Design review of a minibinder against a Cse3 family protein

The binder covered a stretch of beta sheet, the neighbouring loops and the C-terminal end of its target, a CRISPR-associated protein of the Cse3 family from Paracoccaceae. This surface offered an open strand edge, exposed aliphatic and aromatic side chains, and scattered charges. All structures and binding outcomes here were computed predictions, and none was measured.

Target sequence: MRDYILRVPADMDLSQRTPLKNAVAALFGDRYEAGRPRYLFSPDPLVMDGPWVRVRACIGAAPEVARGFVAEAATPMLDAGRKIEAAAWVAMKARVFRKESDLKDRVLAGLARYRDVFAPAVDLADYSVDPDIGIARMERGRERFGRAYGRISFSGTITNEPVLMALLTAGIGAAKAYGFGLVSIMNREDDLD

Starting binder, 63 residues: DEVTEEEIEEALSLYPSIKKVKNREREGEIQALVFFKSGYAVWMTPEQFRELIRMKKEELASQ

The predicted pose of the binder on its target:
Amino acid sequence: MRDYILRVPADMDLSQRTPLKNAVAALFGDRYEAGRPRYLFSPDPLVMDGPWVRVRACIGAAPEVARGFVAEAATPMLDAGRKIEAAAWVAMKARVFRKESDLKDRVLAGLARYRDVFAPAVDLADYSVDPDIGIARMERGRERFGRAYGRISFSGTITNEPVLMALLTAGIGAAKAYGFGLVSIMNREDDLD
Amino acid sequence: DEVTEEEIEEALSLYPSIKKVKNREREGEIQALVFFKSGYAVWMTPEQFRELIRMKKEELASQ
Repeated sequence: MRDYILRVPADMDLSQRTPLKNAVAALFGDRYEAGRPRYLFSPDPLVMDGPWVRVRACIGAAPEVARGFVAEAATPMLDAGRKIEAAAWVAMKARVFRKESDLKDRVLAGLARYRDVFAPAVDLADYSVDPDIGIARMERGRERFGRAYGRISFSGTITNEPVLMALLTAGIGAAKAYGFGLVSIMNREDDLD
Repeated sequence: DEVTEEEIEEALSLYPSIKKVKNREREGEIQALVFFKSGYAVWMTPEQFRELIRMKKEELASQ
């Protein structure tokens, strides 16, 4: 598992996920090979300013052509007992076609449940859901649709590295092909100084 | 060949998300280890680091 950090154009509208998907594909190729995903990608949930995008190369994916800026992230230590901080942009499975008065409450409740997804791998100290949700727009063939999304974050101590690695590699939630579900992790006490 | 203190100071002024930059050996070469304020780090060759600076300057000049 290798993570890369990309810089995309500063004026890219990240609520429109097809341009982001295309920018990543230009550097890493098609996301799928023989029906299997080659990488995850997401606007980096740990970097809040600037147009930074994280790509997690899982199976044989690597940057194919040096167009624009691509750098390799330092690999976090994931041994059991390590303290971590993590965040992710997570999309809901249900598509949004119409205005709904309870959308925010349903999204926040749904994102809160991802605590249970990480509990088998991490002894959680904190888990939170950012109350500012969004709607991302996507295109698939001739279809245009939206998905609601938000940001989860948590900290804790790793208890099961294989289970955590599976979650990091597979990603969580919906719309992974459009840059959701990549869990960015860093070690709290990993001082490389 | 490694990135200079002047280049580091310039990058810090151009990129508010960057916390600090350290020259470190990686696989027999000196690279910049770029720490973000969020706490994660990214490896950059000196050429990549200087390109990062040039890119931001060009972006600002076009505004």

In the starting model, A41 and W43 on the binder's third strand made backbone hydrogen bonds with target A74 and E72, while its second helix lay across target R7, W52 and F69. Each mutant was made from the best design so far, called the baseline. Residues belong to the binder unless marked as the target's.

M44Y/M55W replaced two methionines with aromatics. M44, on the third strand, had rested on target F69, and M55, on the second helix, on target R7 and F69. The binder bearing these mutations was predicted to underperform the baseline. Y44 added target A71 to its contacts, but W55 traded target F69 for target V8, L52 left target F69, and E59 lost its salt bridge to target R7. The extra bulk may have displaced the helix.

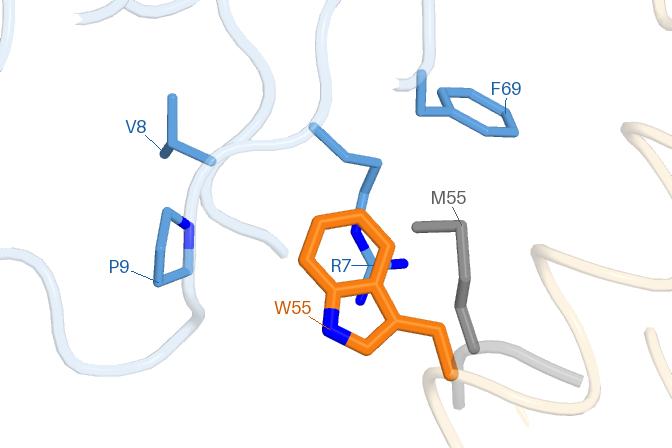
M55W beside target R7, V8, P9 and F69, with the old side chain gray, the new one orange and target residues blue. Only one of the repeated predictions is pictured each time, with dashes for its possible hydrogen bonds; only those that persist from model to model count as bonds in the text.

L33A/F36Y altered the second strand, where L33 had grazed target L192 and F36 had leaned on target V47. Modelling suggested that the binder retained its affinity, and the baseline stayed. Y36 found no lasting partner and Y15 left target W52, while A41 gained a backbone hydrogen bond to target N187 and W43 reached target L192. These shifts may have cancelled out.

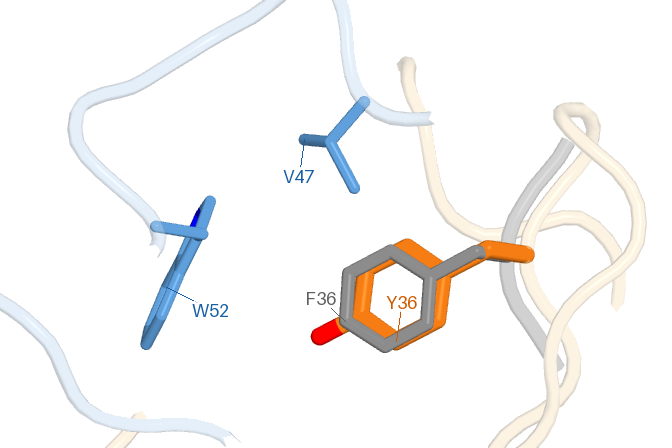
F36Y with target V47 and W52.

R24K/S38D changed a first-strand arginine that had brushed target D193 and a loop serine that had touched target L46 and hydrogen-bonded to its backbone. Predicted affinity turned out higher, and this mutant became the baseline. K24 lightly touched target L192 and D193, D38 lay against target L46 and V47 without the serine's bond, and A41 gained a backbone hydrogen bond to target N187. The third strand may have settled better, though neither mutation could be credited alone.

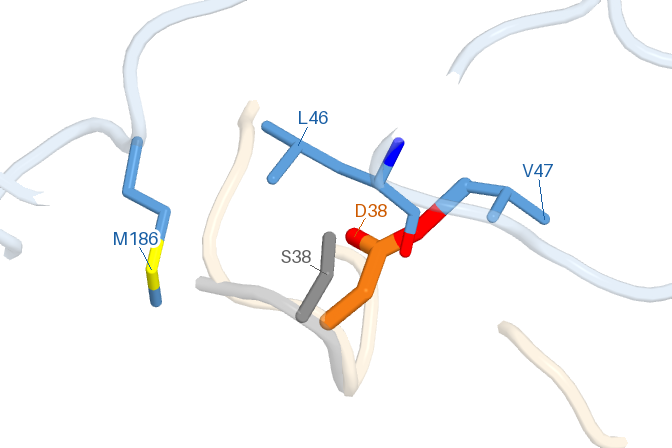
S38D with target L46, V47 and M186.

S17E/L52K introduced two charges. Loop residue S17 had no lasting contact in this baseline, whereas L52, on the second helix, sat against target W52 and F69. The predicted comparison went heavily to the baseline. The mutant could not be placed reliably on the target, leaving its contacts unknown. A charged lysine probably suited the aromatic patch poorly, although the glutamate may also have contributed.

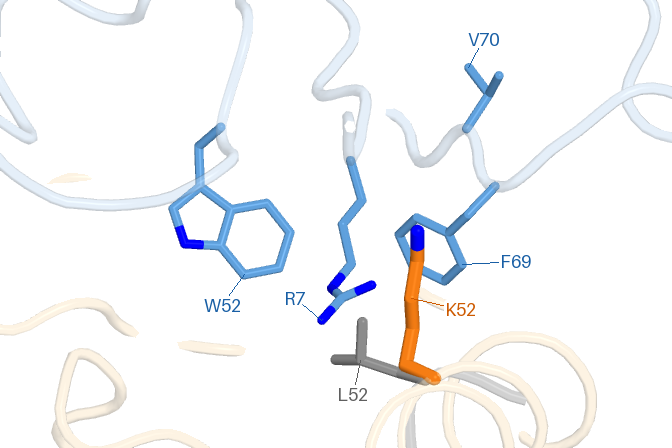
L52K, laid onto the earlier design's pose, with target R7, W52, F69 and V70.

Y15Q/K24R removed a loop tyrosine that had rested on target W52 and restored arginine where K24 had skimmed target L192 and D193. This binder fell short of the baseline in the prediction. Q15 made only glancing contact with target R7, D49 and W52, while R24 hydrogen-bonded to the backbone of target D193. The lost aromatic packing may have outweighed that bond, or lysine may simply have suited position 24 better.

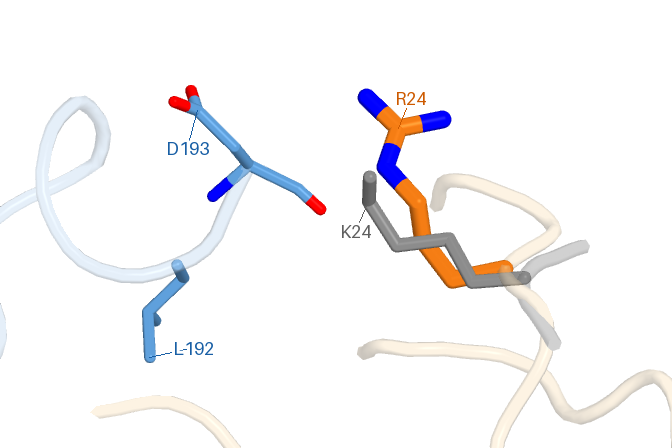
K24R with target L192 and D193.

F35V/D38S shrank a second-strand residue that had covered target E189 and L192, and reverted the aspartate lying against target L46 and V47. Modelling indicated about the same affinity, so neither mutation was kept. V35 scarcely reached target L192, but A41 now met that leucine, and S38 recovered its bond to the backbone of target L46. Neither the ring nor the aspartate seemed essential, though opposing effects could have balanced.

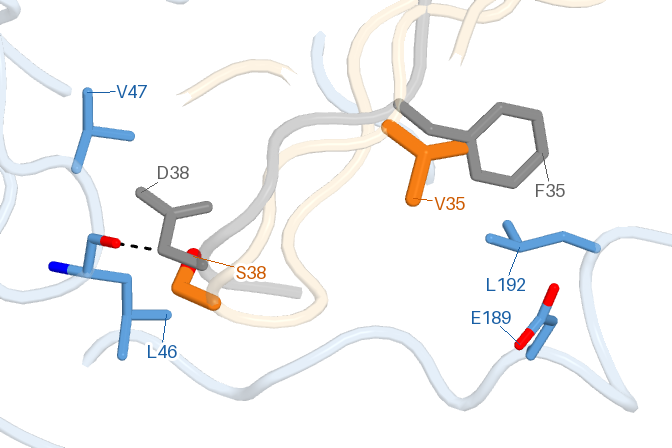
D38S and F35V with target L46, V47, E189 and L192.

L33F/E59D enlarged a leucine that now sat on target L192 and shortened the second-helix glutamate paired with target R7. Computed affinity came out lower. D59 kept the salt bridge, F33 contacted target A74 instead, and both G39 and A41 lost backbone hydrogen bonds to target N187. The ring may have crowded the meeting point of the third strand and the target's C-terminal segment.

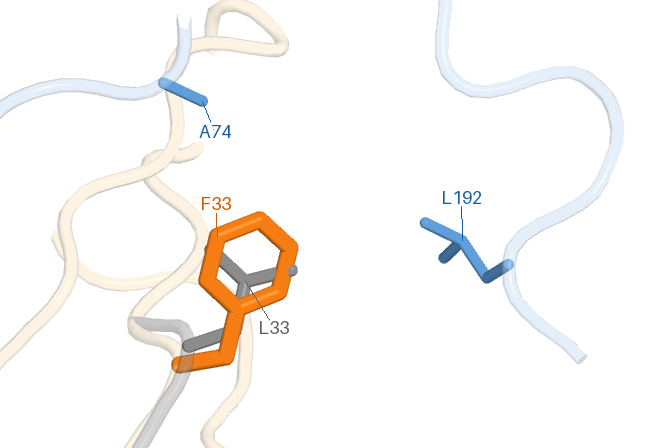
L33F with target A74 and L192.

R26G/V42I changed the first-strand arginine that had formed a salt bridge with target E72 and the third-strand valine nestled against target I5 and A71. In predicted binding, the baseline held a large advantage. No dependable bound arrangement emerged. Glycine removed a charge and could have loosened its strand, while isoleucine may have overfilled a tight site.

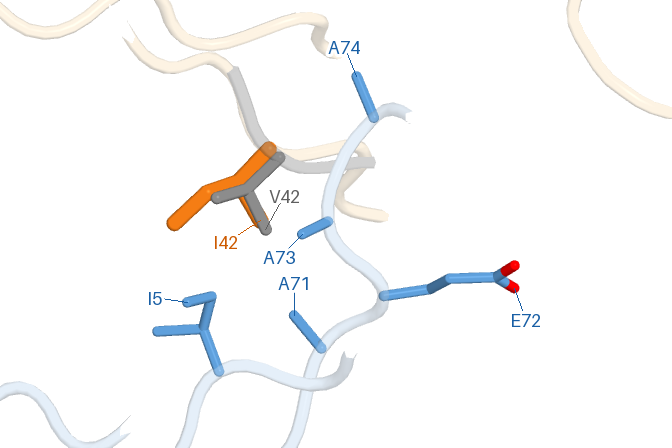
V42I with target I5 and A71 through A74.

S17W/M55F put aromatics in place of S17, which lacked a regular partner, and M55, which lay on target R7 and F69. The binder carrying them was predicted to perform far below the baseline. W17 reached target W52, and F55 kept both of the methionine's partners. These contacts did not explain the loss.

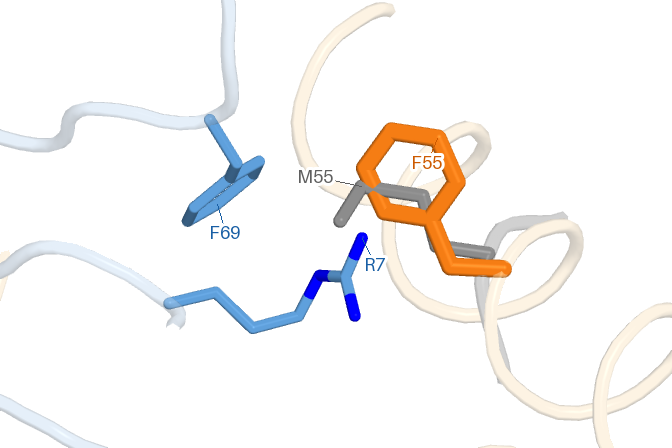
M55F with target R7 and F69.

R26P/L52A replaced the arginine paired with target E72 and trimmed the leucine spanning target W52 and F69. Modelling suggested a large loss of affinity. P26 made no persistent contact, and A52 reached only target F69. The missing salt bridge, a proline within a strand and thinner cover of the aromatic patch were all plausible causes.

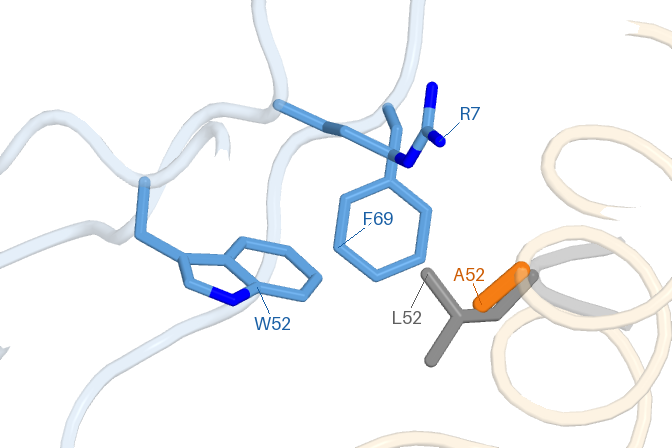
L52A with target R7, W52 and F69.

V42I/Q48Y altered the valine against target I5 and A71, along with a second-helix glutamine that had hydrogen-bonded to the backbone of target V70. Predicted affinity turned out far lower, and the binder's position was too uncertain to read contacts from. Both mutants containing V42I had ended this way, suggesting little spare room beside the paired strands, although it was never tested alone.

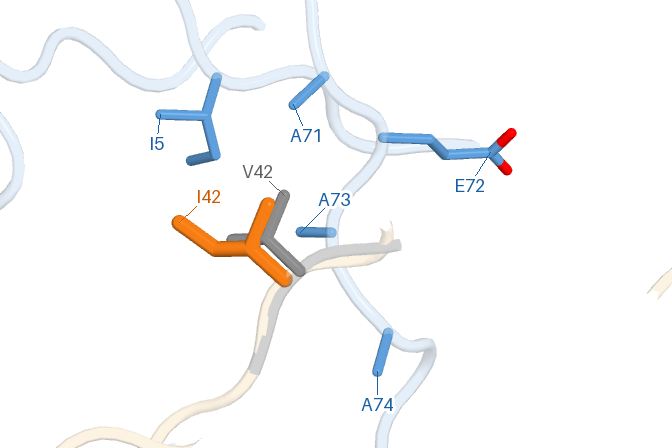
V42I beside target I5, A71, E72, A73 and A74.

L52F/M55I changed neighbouring turns of the second helix, where L52 had touched target W52 and F69, and M55 target R7 and F69. The predicted comparison strongly favored the mutant, which became the baseline. Both new side chains kept the same partners. S17 gained hydrogen bonds to target D49, although Y40 left target I5, and D38 left target V47 and came near the like charge of target D44. Phenylalanine plausibly fitted the aromatic patch more fully, with the compact isoleucine leaving it room, but the gain belonged to the pair.

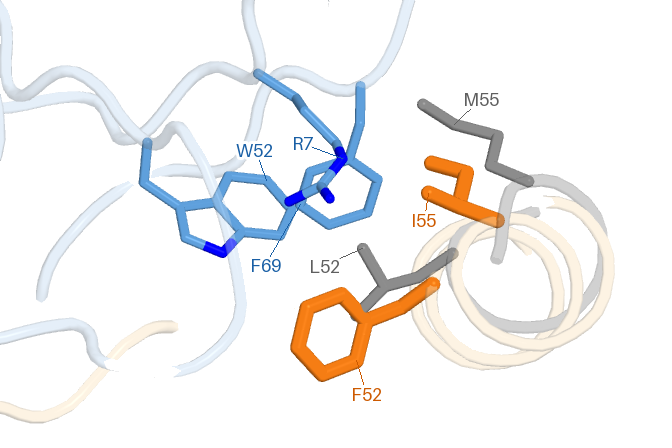
L52F and M55I with target R7, W52 and F69.

R26M/L33Y exchanged the arginine bridging to target E72 and the leucine resting on target L192. The resulting binder was predicted to underperform the baseline by a wide margin. M26 hardly reached target E72, Y33 touched target A74 and L192, and Y40 lost its packing against target S184 and I185. New contacts from K20, K24 and F35 apparently could not offset the lost charge pair, possible crowding by the ring, or both.

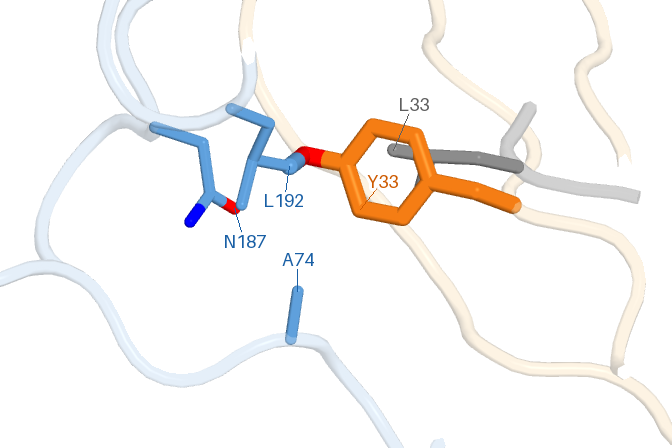
L33Y with target A74, N187 and L192.

Y40V/E51Q changed a third-strand tyrosine that had lain across target L46, S184, I185 and M186, hydrogen-bonding to the serine, and a second-helix glutamate that had touched target F69. Modelled affinity held about level, and the baseline stayed. V40 kept only target L46, and S17 lost its bonds to target D49, while Q51 added a hydrogen bond to the backbone of target G68. That bond and new contacts from K20, K24 and D38 may have compensated, or the tyrosine mattered less than its reach implied.

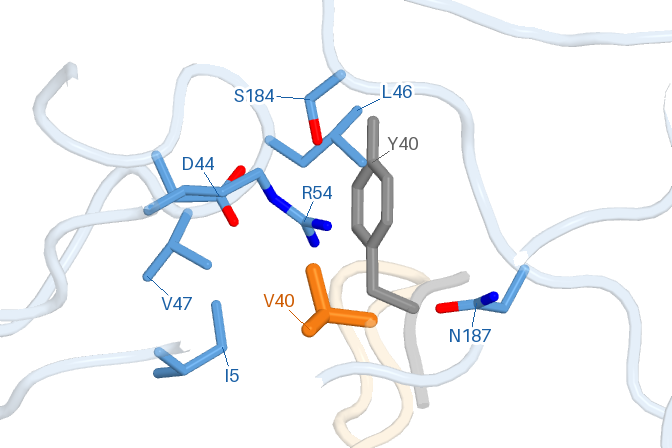
Y40V with target I5, D44, L46, V47, R54, S184 and N187.

K24I/Q48I placed isoleucines where K24 had brushed target L192 and D193 and Q48 had bonded to the backbone of target V70. Computed affinity was much lower. I24 had no stable contact, I48 lay against target F69, and S17 lost its backbone bond to target D49. Hydrophobic contact probably could not replace the glutamine's hydrogen bond, though losing a positive charge near the target's acidic tail may also have hurt.

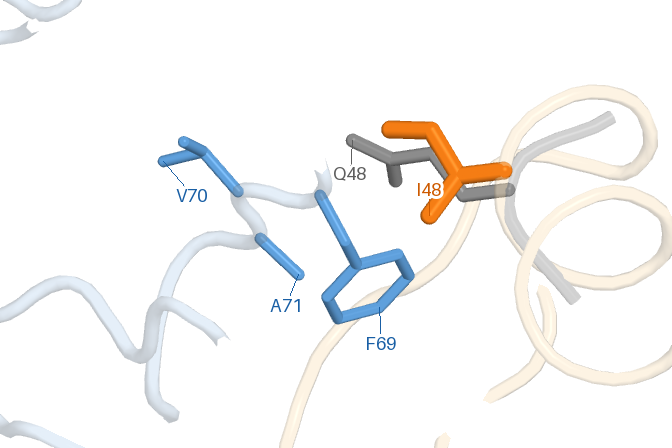
Q48I with target F69, V70 and A71.

The best design overall carried R24K/S38D/L52F/M55I. It was predicted to bind far better than the start, with a confidently modelled interface.

Final binder: DEVTEEEIEEALSLYPSIKKVKNKEREGEIQALVFFKDGYAVWMTPEQFREFIRIKKEELASQ

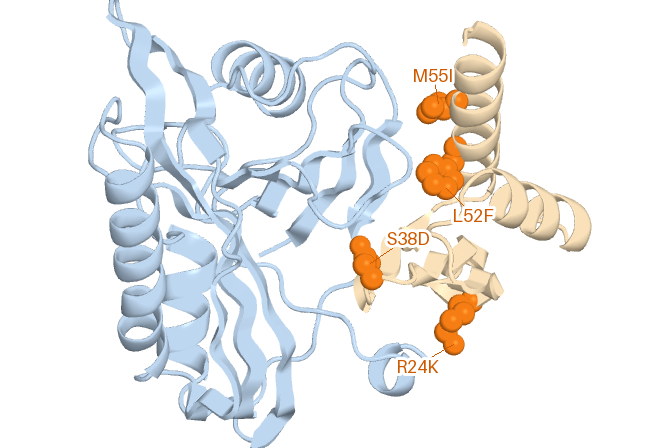
The whole final complex, with the target pale blue, the binder pale orange and side chains that differ from the start as orange spheres.

The predictions favored a binder whose third strand was held by backbone bonds, from G39, A41 and W43 to target N187, A74 and E72, and whose helix covered target W52 and F69 with phenylalanine at 52 and isoleucine at 55. Around that core they favored valine at 42 against target I5 and A71, glutamine at 48 for the backbone of target V70, and arginine at 26 opposite target E72. The best model also had an acid at 59 facing target R7, tyrosine at 15 and lysine at 24. Positions 35, 36, 38, 40 and 51 tolerated the alternatives tried.

The predictions argued against a charged or very small residue at 52, aromatics at 33 or 55, isoleucine at 42, glutamate or tryptophan at 17, and replacing R26 or Q48. Because every mutant carried two mutations, each single-position preference remained an inference, best supported where different pairings agreed.